# Fitting a helical minibinder to PhoU

A binding site built from helices poses a chemical problem: its nonpolar patches lie among charged side chains, and a binder must cover the former without stranding the latter. The site studied here belonged to PhoU, a phosphate-specific transport system accessory protein from a Clostridia bacterium. Nothing was measured in a laboratory; structures and outcomes alike were computed.

Target sequence: MELSRADARRMGGAYHVLSDIERVGDHAQNIAEYAQRCRTGTVVFSQEAIAELQQLTALVDEILDLSFSYYMKEIDLDLAAIEEKEEHIDELVAQFSANHVTRLNDNRCNAESGLIFSEILTDLERVADHAFNIAQAARNHR

Starting binder, 78 residues: DDEDERRRNFVVVLRIAMIVMRNLFKEVLILMLLSIGGGNDDDDDDEDEDEERRAIRQLPKAKRAISEVRDVARRLPD

This is the structural model for those sequences.
């Protein structure tokens, strides 16, 4: 047998990481499409919603960078620190979703803008999930 | 031998995929923030628009390349 069982499992594990990376790309494409729709001028976000998206995008960009760097063994960080960032993102998504519902109930957001805001939150949450999955895969290959 | 070279090439391709996707995703986030906050000043509009459109054009190519690598990885065990 030319290939060890450990080598075969490492390559199989990398297959799942590639799947997570591809899904990050899927969500990135969705966000880009929504961004293009926002440029038409029919979508209007309140300053509160803009600030929420600014905060969330900064955190998601950070966790993706940390997770990739962790997988490539370029940083010496405890996986628990990445997990805490993923949990914080989940808390913010829940909070921003609740704020969003309140803005809709108070007629502070039109329906099209509200739909796009909700879809962007979902895509950002999914990217954070995939980022954490990638970091976890590195722990399983250690 | 051929198995060791193929494994090393796969690791290199995986590293490249991560770097490319991280950079493209960051560019998409910048694009989204610019789009929701309204237009910037007009001082470099043509160059900024070209860079934004580059990220949008490259993302499908990166996804296809990743899908092809994943298909190869799926065939790893004999």
């Amino acid at each position: 047998m030319e290939l060890s069982r450990a080598d075969a499992r490492r390559m199989g594990g990398a297959y799942h990481v590639l799947s997570d990376i591809e899904r990050v790309g899927d969500h990135a494409q969705n966000i880009a499409e929504y961004a293009q729709r926002c440029r038409t001028g029919t979508v209007v976000f309140s300053q509160e919603a803009i600030a929420e998206l600014q905060q969330l995008t900064a955190l998601v960009d950070e966790i993706l960078d940390l997770s990739f760097s962790y997988y490539m063994k370029e940083i010496d960080l405890d996986l628990a620190a990445i997990e805490e960032k993923e949990e914080h993102i989940d808390e913010l998504v829940a909070q921003f979703s609740a704020n969003h519902v309140t803005r809709l109930n108070d007629n502070r957001c039109n329906a099209e803008s509200g739909l796009i805001f909700s879809e962007i939150l979902t895509d950002l949450e999914r990217v954070a999930d995939h980022a954490f999955n990638i970091a976890q895969a590195a722990r399983n290959h250690r | 031998d051929d198995e060791d070279e193929r494994r090393r090439n796969f690791v290199v391709v995986l590293r490249i995929a991560m770097i490319v996707m991280r950079n493209l995703f960051k560019e998409v986030l910048i694009l989204m923030l610019l789009s929701i906050g309204g237009g910037n000043d007009d001082d470099d509009d043509d160059e900024d628009e070209d860079e934004e459109r580059r990220a949008i054009r490259q993302l499908p190519k990166a996804k296809r390349a990743i899908s092809e690598v994943r298909d190869v990885a799926r065939r790893l065990p004999d």

The binder laid two helices against the site. Each mutant was compared with its parent, the best design up to that point, and all changes were in the binder.

## Along both helices

The first mutant combined Leu14 to Tyr, Met32 to Ile, Ile36 to Glu and Arg70 to His. Predicted binding fell sharply. Ile36 had rested against target Phe45, Ile50 and Leu53, an unpromising place for a carboxylate, and Arg70 had paired with target Glu22. The mutant could not be placed reliably, so these remained suspects only.

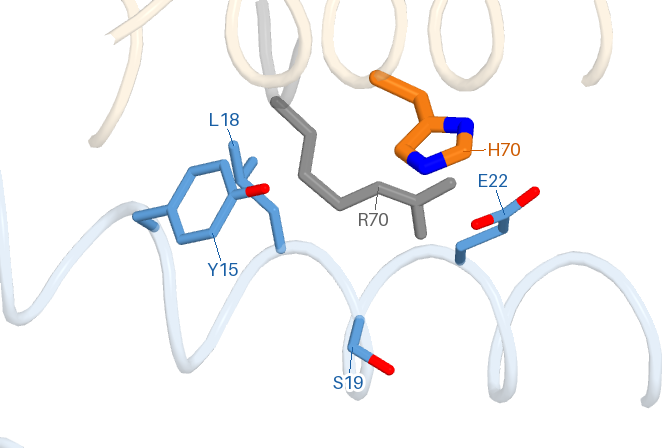
Arg70 to His near target Tyr15, Leu18, Ser19 and Glu22, with the old side chain gray, the new one orange and target residues blue. In every panel, a dashed line is a polar contact in that particular model; the text follows the consensus of the predictions, so the two can differ.

Next came Arg7 to Lys, Arg15 to Tyr, Arg22 to Gln and Phe25 to Ile, and predicted binding held. Tyr15 traded a salt bridge to target Glu74 for packing on target Tyr71, Gln22 hydrogen-bonded to target Asp65, and Ile25 reached less far than Phe. A new salt bridge from binder Lys26 to target Asp65 may have compensated.

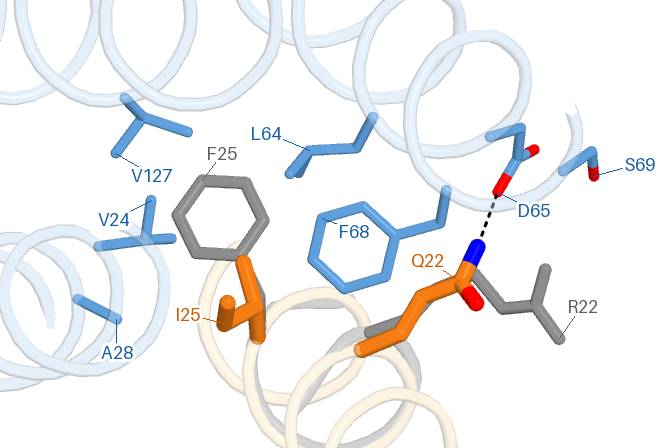
Phe25 to Ile and Arg22 to Gln near target Val24, Ala28, Asp65 and Phe68.

The effect of Phe25 to His, Ile56 to Glu and Lys63 to Ile on predicted binding was severely detrimental. Polar groups replaced two packing residues, and Lys63's bonds to target Asp26 and Gln29 became impossible. Without a dependable model of the complex, blame could not be divided.

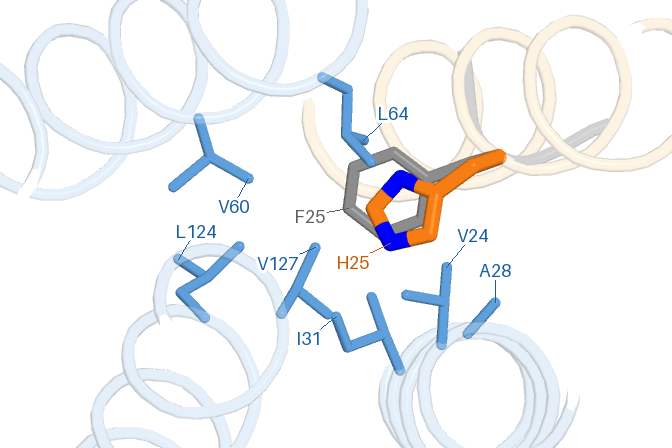
Phe25 to His near target Val24, Val60, Leu64 and Val127.

## The ends and flanks of the interface

Val11 to Phe, Gly37 to Lys and Pro77 to Met together improved predicted binding. Neither Val11 nor Pro77 had made lasting contact. Phe11 now lay against target Arg10 and Met11, and Met77 against target Met11, Gly12 and Tyr15, while Lys37 only grazed the surface. The added nonpolar coverage probably helped, and this mutant became the parent.

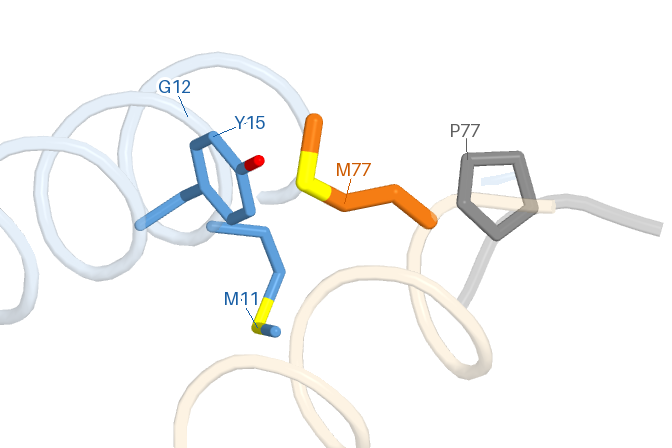
Pro77 to Met near target Met11, Gly12 and Tyr15.

With Glu3 to Ser, Phe11 to Leu, Arg22 to Met and Glu52 to Pro, predicted binding worsened. Leu11 lost the ring's packing, Met22 could not pair with target Asp65 or Glu74, and Pro52 gave up a salt bridge to target Arg39. Proline also tends to disrupt helices, so several explanations competed.

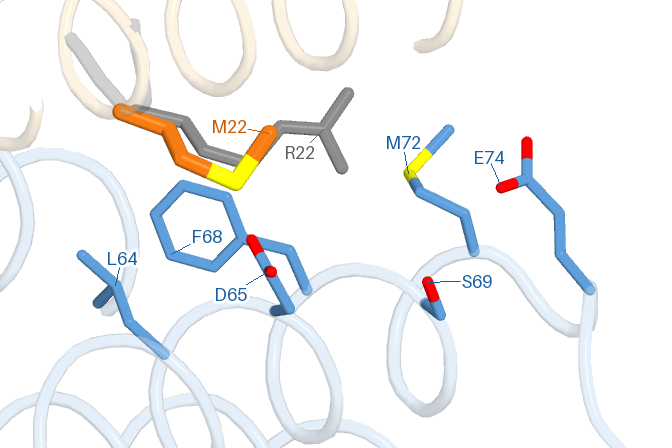
Arg22 to Met near target Asp65, Phe68, Ser69 and Glu74.

The effect of Leu31 to Phe, Glu49 to Lys and Met77 to Leu on computed binding was neutral. Phe31 gained packing on target Ala35, Gln36 and Arg39, perhaps offsetting the like charge that Lys49 brought near that arginine. Leu77 still covered target Met11.

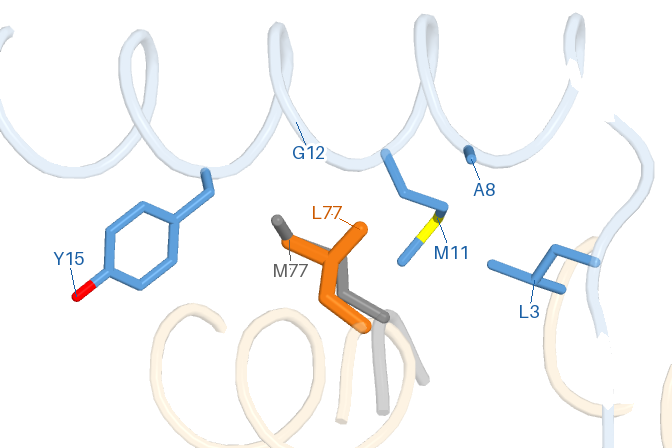
Met77 to Leu near target Ala8, Met11, Gly12 and Tyr15.

Phe11 to Gln, Leu33 to Thr and Lys37 to Asp impaired predicted binding. Gln11 made no lasting contact, and Thr33 only brushed target Gln54, where leucine had packed. Both mutants that removed Phe11 had declined, which suggested, without proving, that the ring mattered.

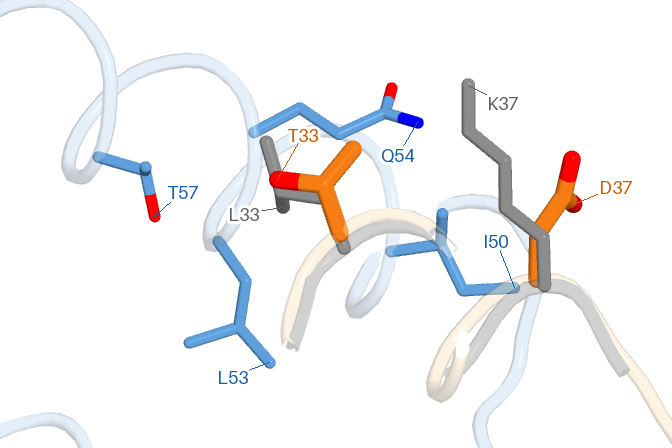
Leu33 to Thr and Lys37 to Asp near target Ile50, Gln54 and Thr57.

## The middle of the site

For Arg7 to Phe, Met18 to Phe, Lys26 to Glu and Leu59 to Met, the prediction was much weaker binding. Both new rings touched more target residues than their predecessors. However, Glu26 faced target Asp61 with a like charge where lysine had formed a salt bridge, and Met59 lost target Ala28. Repulsion was a plausible cause, though untested alone.

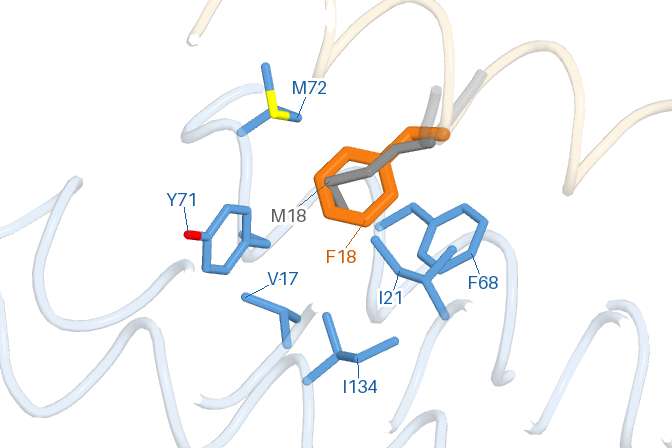
Met18 to Phe near target Val17, Ile21, Phe68, Tyr71 and Ile134.

Pro60 to Lys, made alone, improved predicted binding. Proline had scarcely reached target Gln29, whereas lysine packed against it, and binder Asp48, Glu52 and Ile56 gained contacts too. Proline lacks the backbone NH that a helix uses for hydrogen bonding, so removing it may have let the second helix settle. This mutant became the parent.

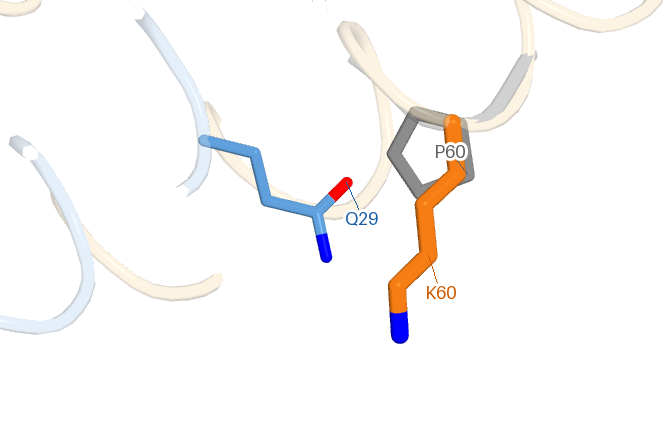
Pro60 to Lys near target Gln29.

The effect of Arg70 to Lys on modelled binding was neutral. Lysine kept the salt bridge to target Glu22 and the packing on target Tyr15, Leu18 and Ser19, adding a hydrogen bond to the serine. Either long cation apparently served.

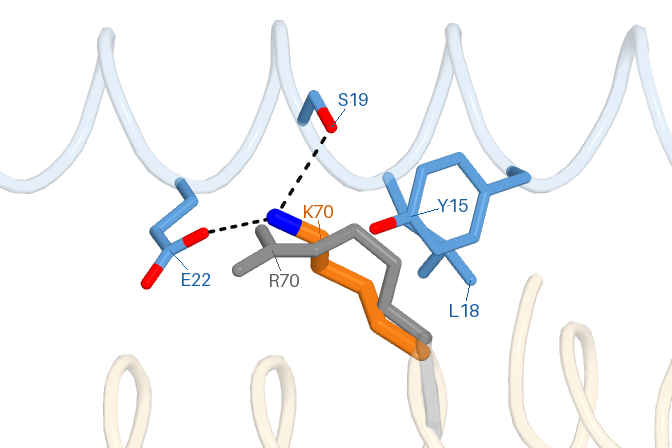
Arg70 to Lys near target Tyr15, Leu18, Ser19 and Glu22.

## Nonpolar contacts of the first helix

Phe25 to Tyr impaired predicted binding. The ring still met target Ala28, Val60, Leu64 and Val127 but no longer Val24. Its hydroxyl found no hydrogen-bond partner on the target, and burying an unpaired polar group was the likely cost.

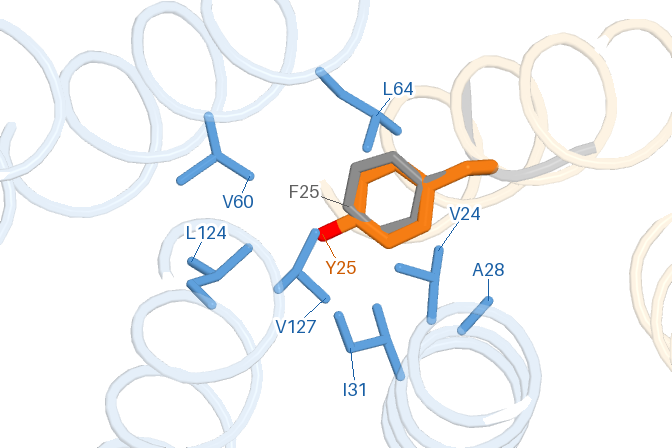
Phe25 to Tyr near target Val24, Ala28, Val60, Leu64 and Val127.

With Met18 to Tyr, predicted binding held. The side chain left target Tyr71 and Met72 but stayed on target Ile21 and Phe68. Unlike Tyr25, it found hydrogen bonds, to target Asp65 and the backbone of target Leu64 and Asp65, which may have balanced the lost packing.

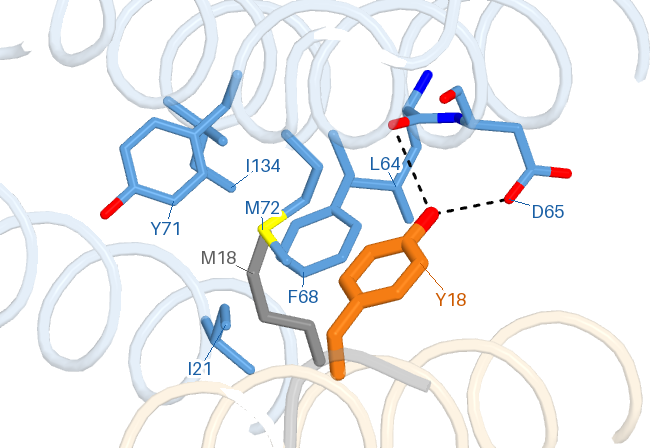
Met18 to Tyr near target Ile21, Leu64, Asp65 and Phe68.

The effect of Met32 to Leu on computed binding was neutral. Leucine, similar in size and equally nonpolar, covered the same target residues: Ile31, Ala35 and Ile120.

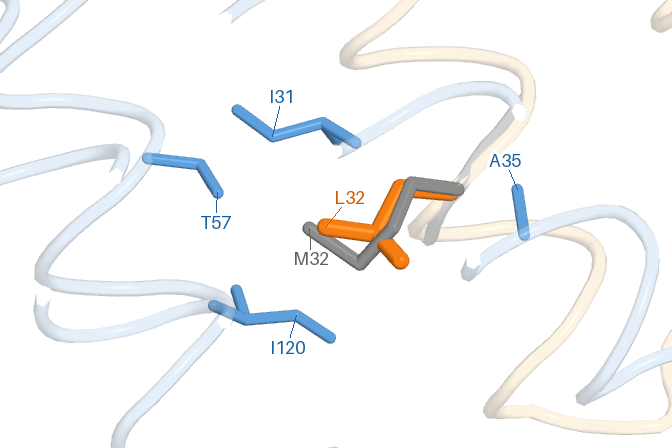
Met32 to Leu near target Ile31, Ala35 and Ile120.

Arg15 to Tyr, Lys26 to Tyr, Val28 to Ala and Ile56 to Val together did not move predicted binding. Two salt bridges disappeared, and the smaller side chains each lost some packing. In possible compensation, Tyr15 hydrogen-bonded to target His141, and binder Arg22 took over the pairing with target Asp61.

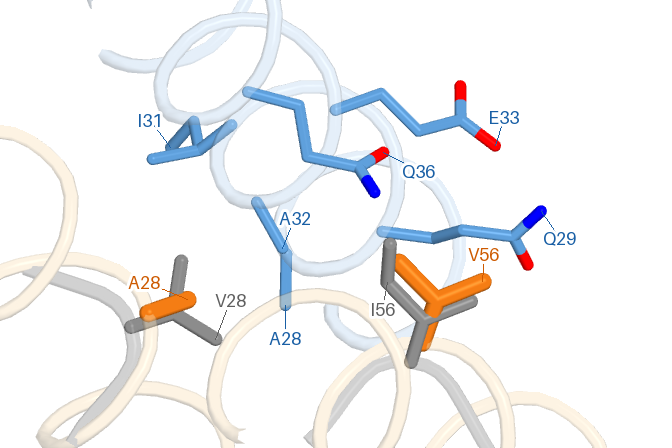
Ile56 to Val and Val28 to Ala near target Ala28, Gln29, Ile31 and Ala32.

For Leu14 to Phe, the prediction was unchanged binding. The ring kept target Leu18 and Tyr71 and added target Ala14 and Val17. The contacts did not explain why broader coverage earned nothing.

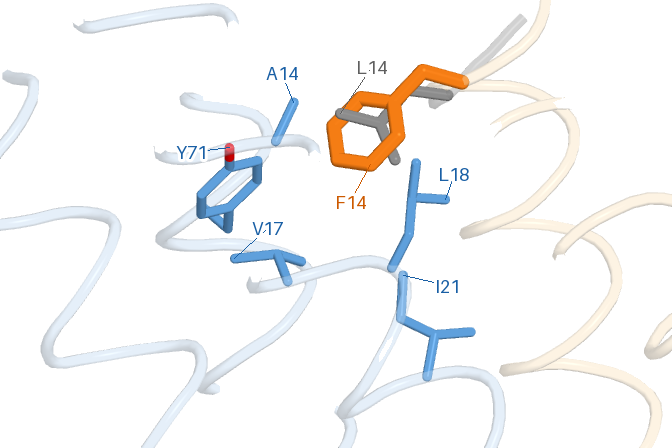
Leu14 to Phe near target Ala14, Val17, Leu18 and Tyr71.

## Around target Arg39 and beyond

The effect of Asp48 to Phe on predicted binding was neutral. The salt bridge to target Arg39 vanished, but the ring packed against that arginine, suggesting that the charge at position 48 was dispensable.

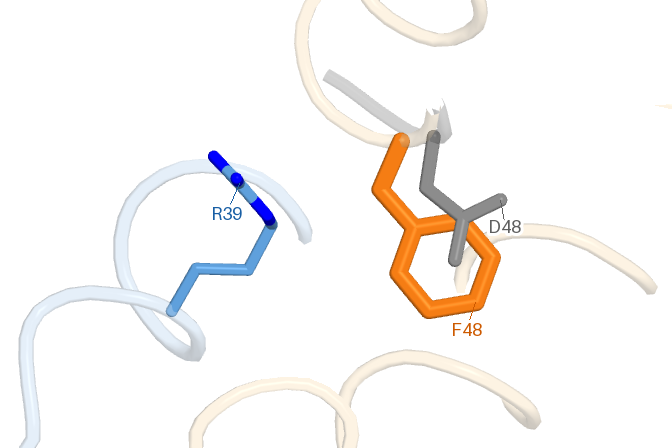
Asp48 to Phe near target Arg39.

Met32 to Leu, Ile36 to Val, Asp48 to Ile and Arg70 to Lys together improved predicted binding. Val36 kept target Phe45 and Ile50 while exchanging target Leu53 for Cys38. Ile48 packed on target Arg39, which also gained a backbone hydrogen bond with binder Asp45. Leu32 and Lys70 had each been neutral alone, so the gain may have come from the other two changes or from the combination. All four were kept.

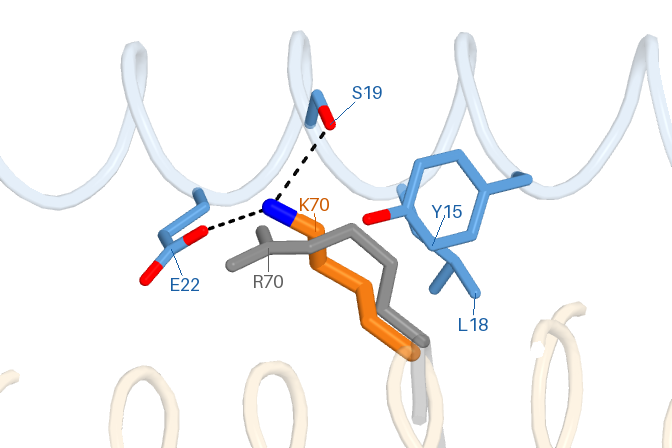
Arg70 to Lys near target Tyr15, Leu18, Ser19 and Glu22.

## The whole interface

That mutant, which also inherited Phe11, Lys37, Lys60 and Met77, was the best overall. Its complex was modelled with confidence, and its predicted binding far exceeded that of the starting design.

Final binder: DDEDERRRNFFVVLRIAMIVMRNLFKEVLILLLLSVKGGNDDDDDDEIEDEERRAIRQLKKAKRAISEVKDVARRLMD

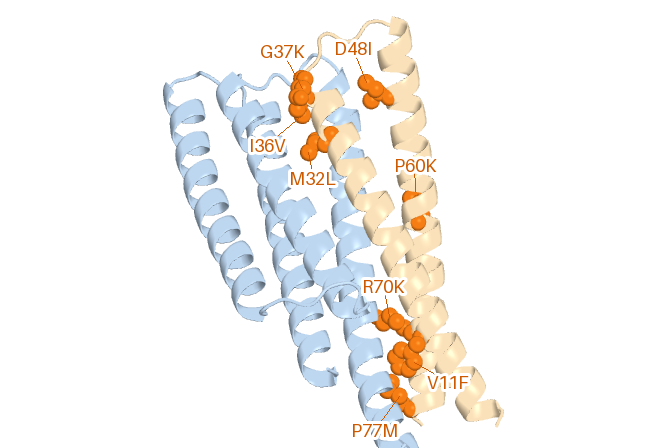
The final complex, with the target pale blue, the binder pale orange and side chains that differ from the start as orange spheres.

The predictions favored a nonpolar stripe along the binder's first helix, through positions 14, 18, 25, 32 and 36. Position 25, against target Val60, Leu64 and Val127, preferred Phe to Tyr, although Ile was tolerated alongside other changes. Position 14 accepted Leu or Phe, 18 Met or a hydrogen-bonded Tyr, and 32 Met or Leu, while Ile or Val served at 36. Phe11 and Met77, which arrived together, covered the patch around target Met11.

Around that stripe, the favored designs matched charges: Arg22 with target Asp65, Lys26 with target Asp61, Lys63 with target Asp26, Lys or Arg70 with target Glu22, and Asp45 and Glu52 with target Arg39. Lys was preferred to Pro at 60. The clearest things to avoid were that proline and an unpaired hydroxyl at 25. Evidence from combined changes argued more tentatively against acids at 26, 36 and 56, proline at 52, and giving up the ring at 11.